# Nanobody substitutions at the surface of a PH domain-containing protein

The starting design is a 115-residue nanobody (VHH) that sits against a patch of strands and loops on a PH domain-containing protein from Euteleostomi.

Target sequence: LNNHTGVEGTLIKKSQQKRRTSPCNYKERLFVLDTQDLTYSEQRPGKKPSQKGCIELSRIKCVEIVCSEAPIPCSNKYPFQVVHDNCYLYIFAPDNDCRQRWVRKNKYV

Starting binder: QLQLVESGGGLVQAGGSMRLSCAASRNIYDYVMGWHRQAPGKQRELVAKISKYFDVYADSVKGRFTISRDNTKNTVYLQMNSLKVEDTAVYYCAAKLFGSNYYYWGQGTQVTVSS

Here is the predicted structure of the unmutated complex.
């Protein structure tokens, strides 16, 4: 598509649990959407970002807004998900405009 | 127009190390810089890329190769350790602006890993 435009922003990602009884971890990540991949990293003040994941855009099946009925234990209250290779990446935006921007940008891969 | 010149390739024994350099004709701060490689009879594949936001590695080189850049010298480096015969290829420097699909390419440098 001719409208590929890079997007970067700090969002909160839900981490996978180590055990079923463990609380889920919510981690702040710098997300960067480029033309071929979506990457997310831990920012470290004064240091190189530590990359935590990379998803090739060709492997994304859908990006969609999701609802949560449970209280979200982080400051970002606007969830969406990225479905790739039978996996889900759960991401929380700080407001709905931000969430919609990320969902729209990912759909035009 | 951005021009890229690779250097540092050559012949090396398996298990050895080699460092490639890519000099850019202008400031690279806003670029995604990368290395790709092409073995005979195969398609060109990404090896590693770096920007101010991230670095990404192909699975086949993780833990062995390190990409880095020096913005003051407009130069990108690929440190290649624990080289294997399958790493033999022409290595190309590549650059694009973040969010763009337009790539600038160097002419390539040969890396040959002998057993």
């Amino acid at each position: 598509l001719n409208n590929h435009t890079g997007v970067e922003g700090t969002l909160i990602k839900k981490s996978q649990q180590k055990r079923r009884t463990s609380p889920c971890n919510y981690k702040e990540r710098l997300f960067v959407l480029d033309t071929q991949d979506l990457t997310y990293s831990e920012q470290r003040p004064g240091k190189k970002p530590s990359q935590k994941g990379c998803i090739e855009l060709s492997r994304i099946k859908c990006v969609e807004i999701v609802c949560s009925e449970a209280p979200i234990p982080c400051s970002n209250k606007y969830p969406f998900q990225v479905v790739h290779d039978n996996c889900y990446l759960y991401i929380f935006a700080p407001d709905n405009d931000c969430r919609q921007r990320w969902v729209r940008k990912n759909k035009y891969v | 127009q951005l021009q890229l010149v690779e250097s540092g390739g050559g012949l090396v024994q398996a298990g050895g190390s080699m460092r490639l350099s890519c000099a850019a004709s202008r400031n690279i701060y806003d670029y995604v810089m990368g290395w790709h490689r092409q073995a005979p009879g195969k398609q060109r594949e990404l090896v590693a890329k770096i920007s101010k936001y991230f670095d990404v590695y192909a699975d086949s080189v993780k833990g062995r190769f390190t990409i880095s850049r020096d913005n003051t010298k407009n130069t990108v480096y690929l440190q290649m350790n624990s080289l294997k015969v399958e790493d033999t290829a022409v290595y190309y420097c590549a650059a694009k602006l973040f969010g763009s699909n337009y790539y600038y390419w160097g002419q390539g440098t040969q890396v040959t890993v002998s057993s």

All structures and effects on binding described here come from computational prediction, not from experiment. Residues are numbered sequentially along each chain, without an antibody numbering scheme.

The binder's CDR2 lies mainly across the target's strands. Tyr53 meets target Glu8 and Val32, Phe54 also rests on that valine, and Val56 touches target Cys54. Binder Lys49 and Asp55 form salt bridges with target Asp37 and Lys48, respectively. In CDR3, Lys96, Phe98, Gly99 and Asn101 gather around the target loop that carries Asp34 and Thr35.

Each candidate is made from and compared with the template, meaning the best design so far.

## Gly99Arg

Gly99Arg is predicted to render the binder less sticky toward the target. In the template, the backbone of this CDR3 glycine hydrogen-bonds to target Asp34, whereas the arginine candidate has no reliable placement. A long side chain may crowd the loop or restrict a backbone shape that glycine adopts easily. The template keeps Gly99.

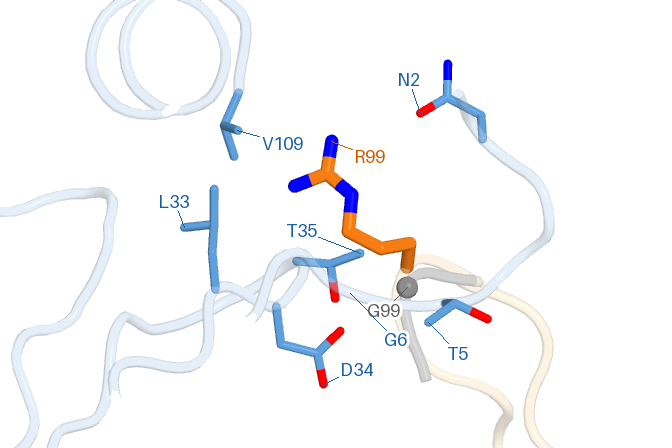
Gly99Arg near target Thr5, Asp34 and Thr35, with the old residue in gray, the new one in orange and target residues in blue. Dashes in these pictures mark polar contacts in a single prediction; the text goes by what most predictions agree on, which may be fewer bonds.

## Lys96Arg

The Lys96Arg candidate is expected to associate about as readily as the template. Either side chain makes a salt bridge from CDR3 to target Asp34, suggesting that positive charge matters more here than exact shape. Elsewhere, binder Lys49 gains a hydrogen bond to target Gln36, and binder Phe98 loses contact with target Leu33. The substitution is not carried forward.

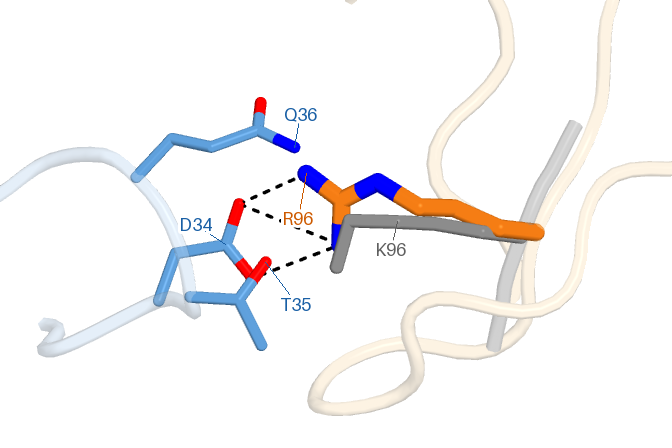
Lys96Arg beside target Asp34, Thr35 and Gln36.

## Tyr53Met

With Tyr53Met in place, the binder falls far short of the template in predicted binding. The CDR2 tyrosine lies against target Glu8 and Val32 and hydrogen-bonds to the glutamate. Methionine is flexible and has neither the ring nor the hydroxyl, which may be why this candidate cannot be positioned with confidence. Tyr53 stays.

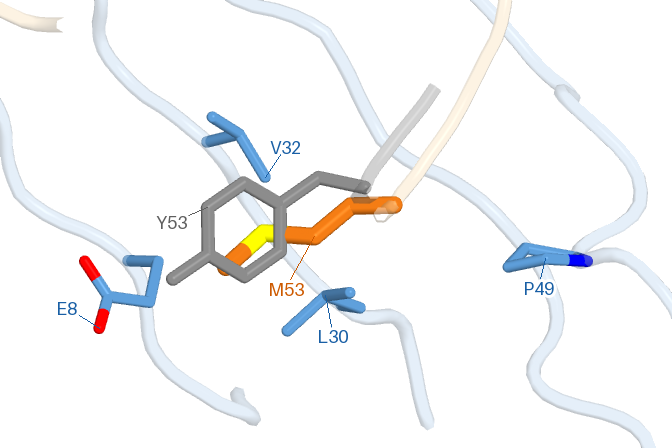
Tyr53Met, overlaid on the template's pose, with target Glu8 and Val32.

## Asn101Ser

It would seem that Asn101Ser leaves predicted affinity much lower. The CDR3 asparagine rests against target Thr35 and hydrogen-bonds to it, while the serine candidate yields no dependable complex. Serine is also polar, but it may be too short to make the same contact. The template retains Asn101.

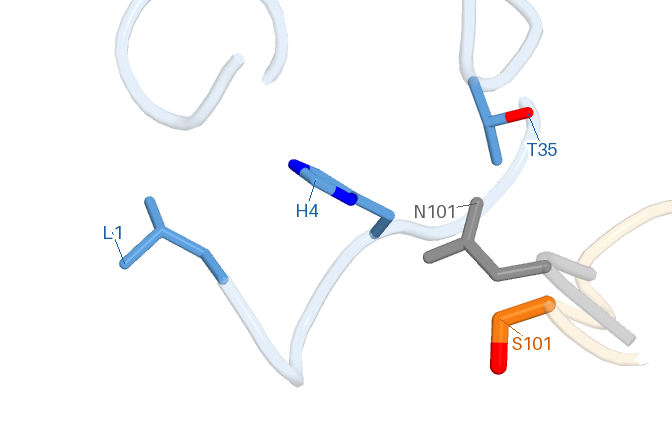
Asn101Ser, overlaid on the template's pose, with target His4 and Thr35.

## Gly99His

The substitution Gly99His brings a decline in modelled binding. The candidate's placement is uncertain, so the fate of the backbone hydrogen bond to target Asp34 is unknown. Histidine and arginine differ in shape and usual charge, which points to added bulk or lost backbone freedom as their shared problem. Glycine remains.

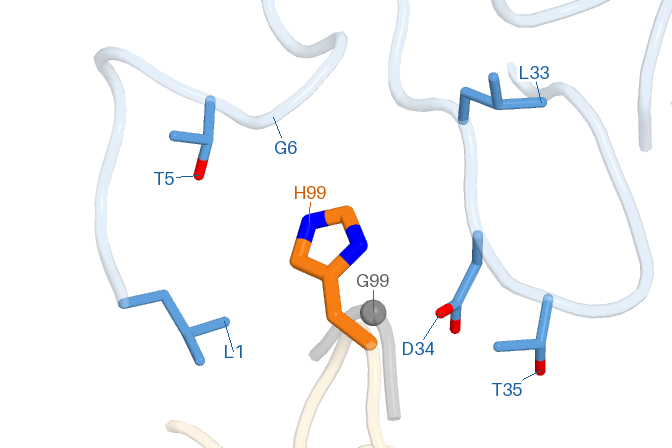
Gly99His among target Thr5, Gly6, Asp34 and Thr35.

## Phe98Val

Phe98Val makes the binder far less sticky in the prediction. The CDR3 phenylalanine spreads across target Gly6, Val32, Leu33 and Asp34, where strand meets loop. With valine, no convincing arrangement emerges. Hydrophobicity alone appears insufficient, perhaps because a short, branched side chain cannot cover the same area as a ring. Phe98 is kept.

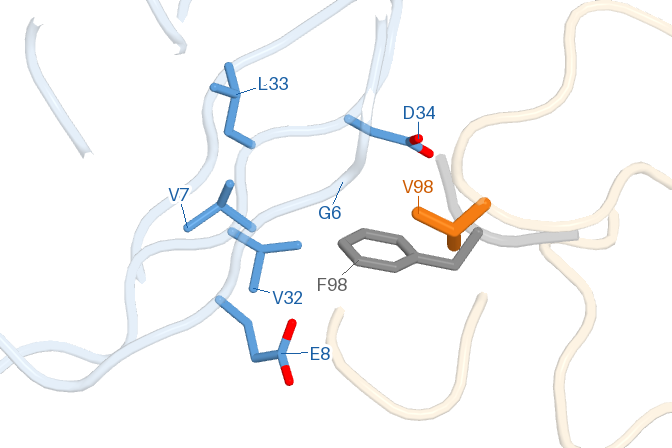
Phe98Val, overlaid on the template's pose, with target Gly6, Val32, Leu33 and Asp34.

## Lys49Arg

The Lys49Arg candidate is predicted to associate less readily than the template. The CDR2 lysine pairs with target Asp37, and although arginine preserves the charge, the resulting complex is too uncertain to assign contacts. Its broader guanidinium group may fit this site poorly. The template keeps Lys49.

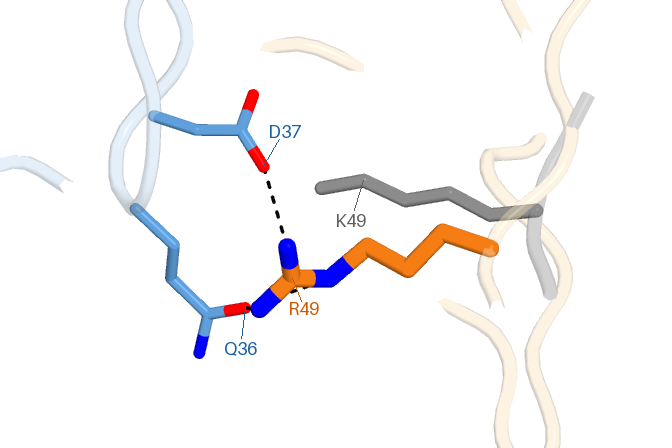
Lys49Arg beside target Gln36 and Asp37.

## Phe54Tyr

With Phe54Tyr in place, the binder outperforms the template in computed binding. The CDR2 phenylalanine touches only target Val32. Tyrosine keeps that contact, extends to target Asp34 and Thr39, and hydrogen-bonds to the aspartate. Binder Lys49 also gains a hydrogen bond to target Gln36. The added hydroxyl plausibly suits a spot where nonpolar surface borders an acidic group. This candidate becomes the template.

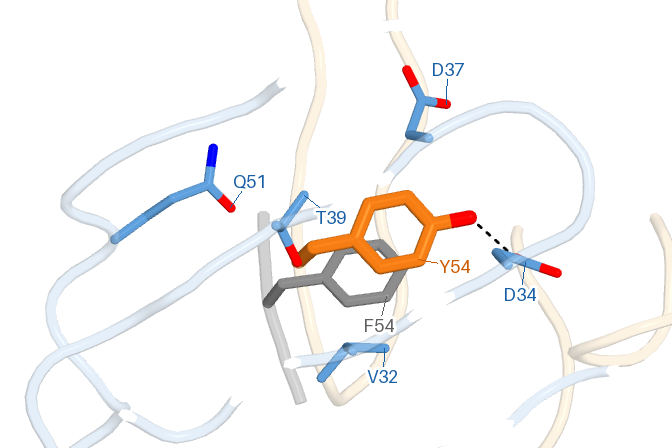
Phe54Tyr with target Val32, Asp34 and Thr39.

## Tyr29Asp

Tyr29Asp appears to lower predicted affinity. Neither residue at this CDR1 position makes a lasting contact with the target, yet binder Phe98 loses a backbone hydrogen bond to target His4 that is present in the current template. An indirect effect on loop shape or charge is possible, but the local contacts do not explain the result. Tyr29 stays.

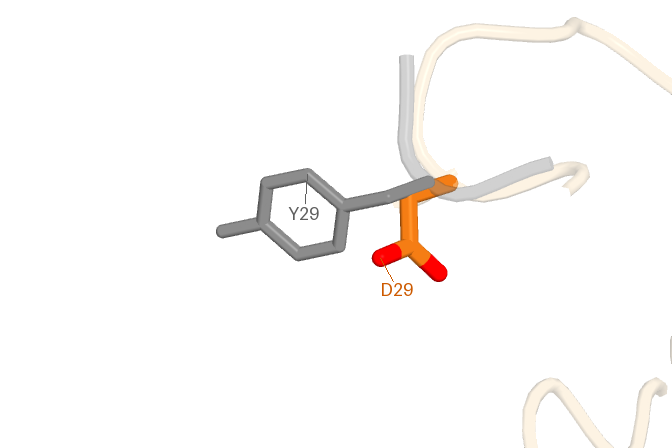
Tyr29Asp, with no target residue close enough to be drawn.

## Phe98Ser

The substitution is Phe98Ser, and the outcome is a steep decline in predicted binding. In the current template, the phenylalanine contacts target His4 as well as Gly6, Val32, Leu33 and Asp34. The serine candidate has no trustworthy placement, probably because a small polar group leaves much of that surface uncovered. The template is unchanged.

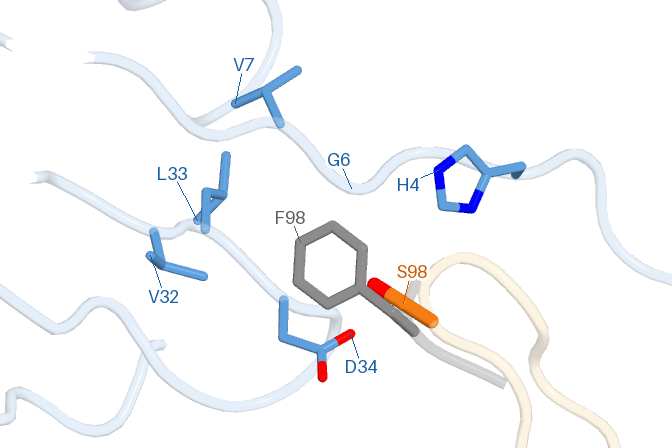
Phe98Ser, overlaid on the template's pose, with target His4, Gly6, Val32 and Asp34.

## Asn101Asp

Asn101Asp leaves the modelled binder about as sticky as before. Aspartate reproduces both the hydrogen bond and the close contact that asparagine makes with target Thr35. Taken with the serine result, this suggests that the position depends on side-chain length and shape and can tolerate a negative charge. The template keeps Asn101.

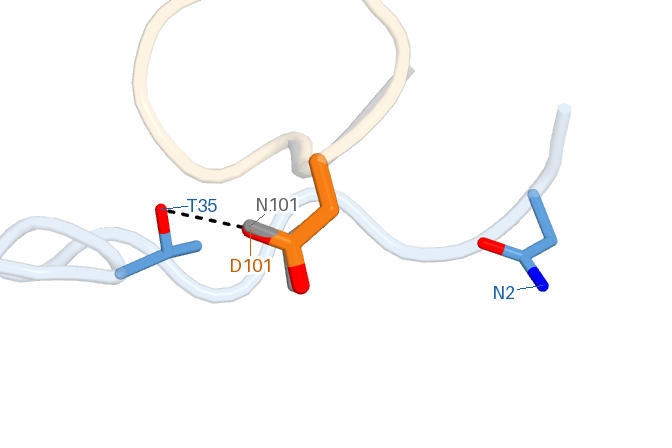
Asn101Asp beside target Asn2 and Thr35.

## Phe98Asp

The Phe98Asp candidate is expected to associate far less readily than the template. It gives up the ring that covers target Gly6, Val32 and their neighbors, and its position on the target is unresolved. A carboxylate would likely be costly to bury there and could also repel target Asp34. Phenylalanine remains.

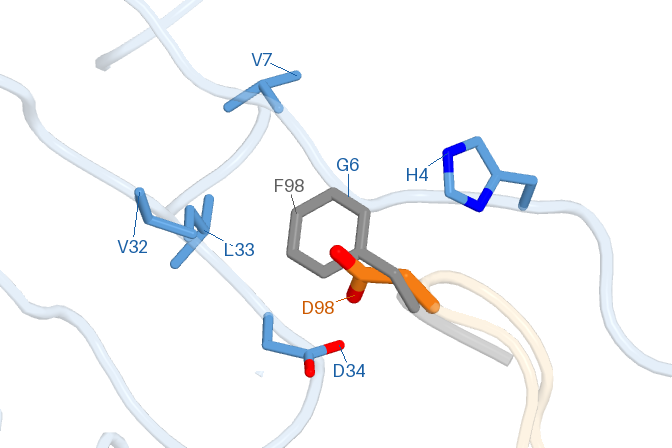
Phe98Asp, overlaid on the template's pose, with target Gly6, Val32, Leu33 and Asp34.

## Phe98Trp

With Phe98Trp in place, the binder is predicted to underperform the template by a wide margin. Tryptophan is aromatic too, but gives no credible complex in which to trace phenylalanine's contacts around target Gly6 and Val32. Since both smaller and larger replacements fare badly, the site seems to require a close match in shape. Phe98 is retained.

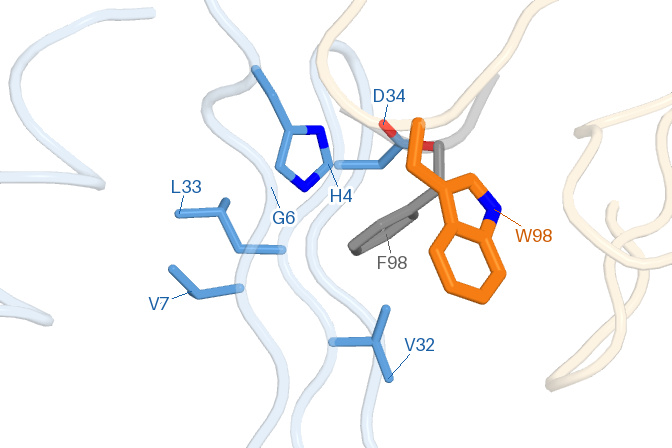
Phe98Trp, overlaid on the template's pose, with target His4, Gly6, Val32 and Leu33.

## Tyr102Phe

It would seem that Tyr102Phe leaves computed affinity roughly where it is. The CDR3 tyrosine only grazes target Leu1, and phenylalanine makes no persistent contact. The hydroxyl therefore appears to contribute little at this edge of the interface. The substitution is not adopted.

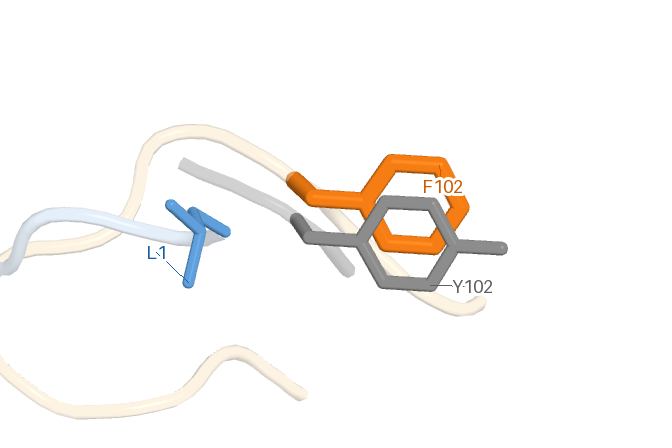
Tyr102Phe near target Leu1.

## Tyr53Asp

The substitution Tyr53Asp produces a large decline in predicted binding. In the current template, the tyrosine leans on target Glu8 and Val32 without the hydrogen bond seen in the starting design. The aspartate candidate cannot be placed reliably. Repulsion from target Glu8 may contribute, but neutral methionine also fares badly, so loss of the ring is the likelier common cause. Tyr53 stays.

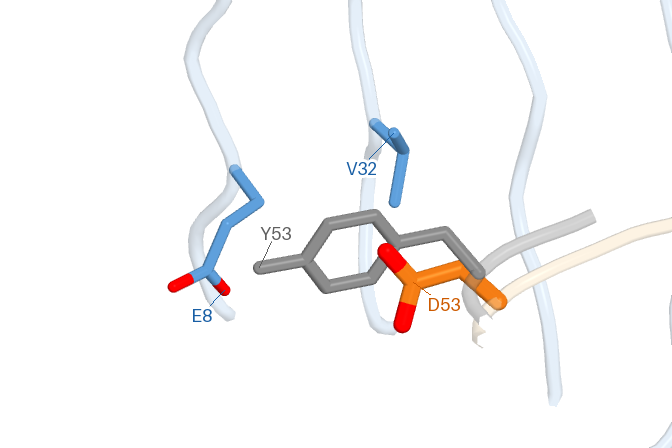
Tyr53Asp, overlaid on the template's pose, with target Glu8 and Val32.

## Val56Asn

Val56Asn is predicted to make the binder less sticky. The CDR2 valine lightly brushes target Asp37 and Cys54, and asparagine makes similarly faint contact with target Gln51 and Cys54. The clearer losses are nearby: binder Tyr54 no longer rests against target Asp34, and hydrogen bonds disappear between binder Lys49 and target Gln36 and between the binder's Asp55 backbone and target Gln51. Valine may help hold CDR2 in position, and the template keeps it.

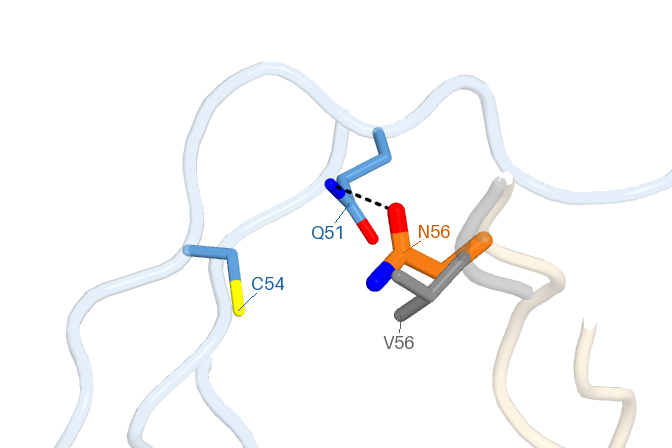
Val56Asn, with the template overlaid on the candidate's pose, near target Gln51 and Cys54.

## Tyr102His

The Tyr102His candidate is modelled as associating about as readily as the template. Tyrosine's glancing contact with target Leu1 gives way to no consistent contact, again suggesting a tolerant position. Binder Phe98 loses its backbone hydrogen bond to target His4 at no evident cost, so that loss alone is unlikely to explain the Tyr29Asp result. Tyr102 remains.

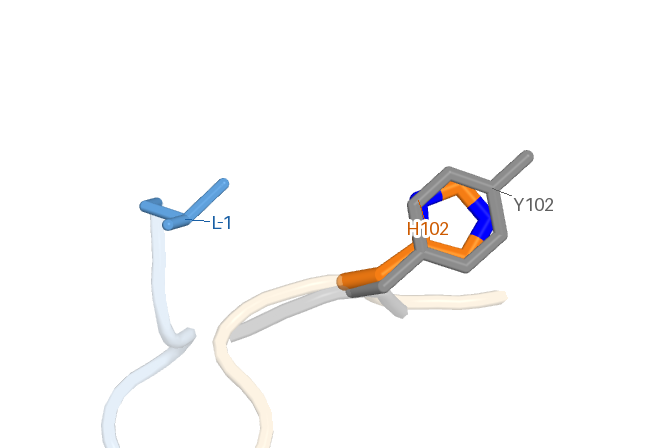
Tyr102His near target Leu1.

## Asp55Tyr

With Asp55Tyr in place, the binder far outperforms the template in predicted binding. In the current template, the CDR2 aspartate makes only a backbone hydrogen bond to target Gln51, without the starting design's salt bridge to target Lys48. Tyrosine preserves the hydrogen bond and also lies against the glutamine. The gain plausibly comes from exchanging an unpaired charge for a broad aromatic surface. This candidate becomes the template.

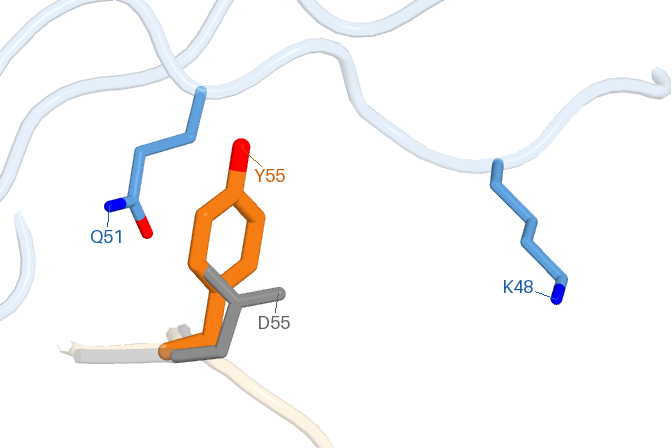
Asp55Tyr beside target Lys48 and Gln51.

## Phe54Tyr/Asp55Tyr

The best design in the series carries Phe54Tyr/Asp55Tyr and is predicted to bind far better than the starting design. Confidence in its modelled interface is moderate.

Final binder: QLQLVESGGGLVQAGGSMRLSCAASRNIYDYVMGWHRQAPGKQRELVAKISKYYYVYADSVKGRFTISRDNTKNTVYLQMNSLKVEDTAVYYCAAKLFGSNYYYWGQGTQVTVSS

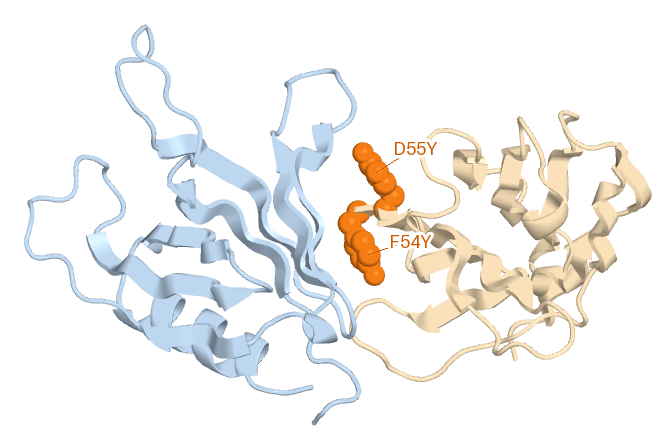
The whole Phe54Tyr/Asp55Tyr complex, with the target in pale blue, the binder in pale orange and the substituted side chains as orange spheres.

## What this target wants from a binder

In CDR2, the predictions favor a run of tyrosines. In the final design, Tyr53 covers target Glu8 and Val32, Tyr54 contacts target Thr39 and hydrogen-bonds to target Asp34, and Tyr55 lies against target Gln51. Beside them, valine is preferred to asparagine at binder position 56, facing target Asp37 and Cys54.

The target's aspartates are met by positive side chains. Binder position 49 favors lysine over arginine opposite target Asp37, while position 96 accepts either opposite target Asp34.

In CDR3, the predictions favor phenylalanine at position 98, over target Gly6, Val32, Leu33 and Asp34. They also favor glycine at 99, whose backbone hydrogen-bonds to target Thr5 and Asp34 in the final design, and asparagine or aspartate at 101 to reach target Thr35. Binder Tyr103 hydrogen-bonds to target Gln36, although no candidate tests its importance. Binder position 102 tolerates tyrosine, phenylalanine or histidine.

The largest predicted penalties come from removing the binder's ring at 53, making 98 smaller or larger, and shortening 101 to serine. The predictions also argue against bulky residues at 99 and against aspartate at 29, even though that position makes no steady contact with the target.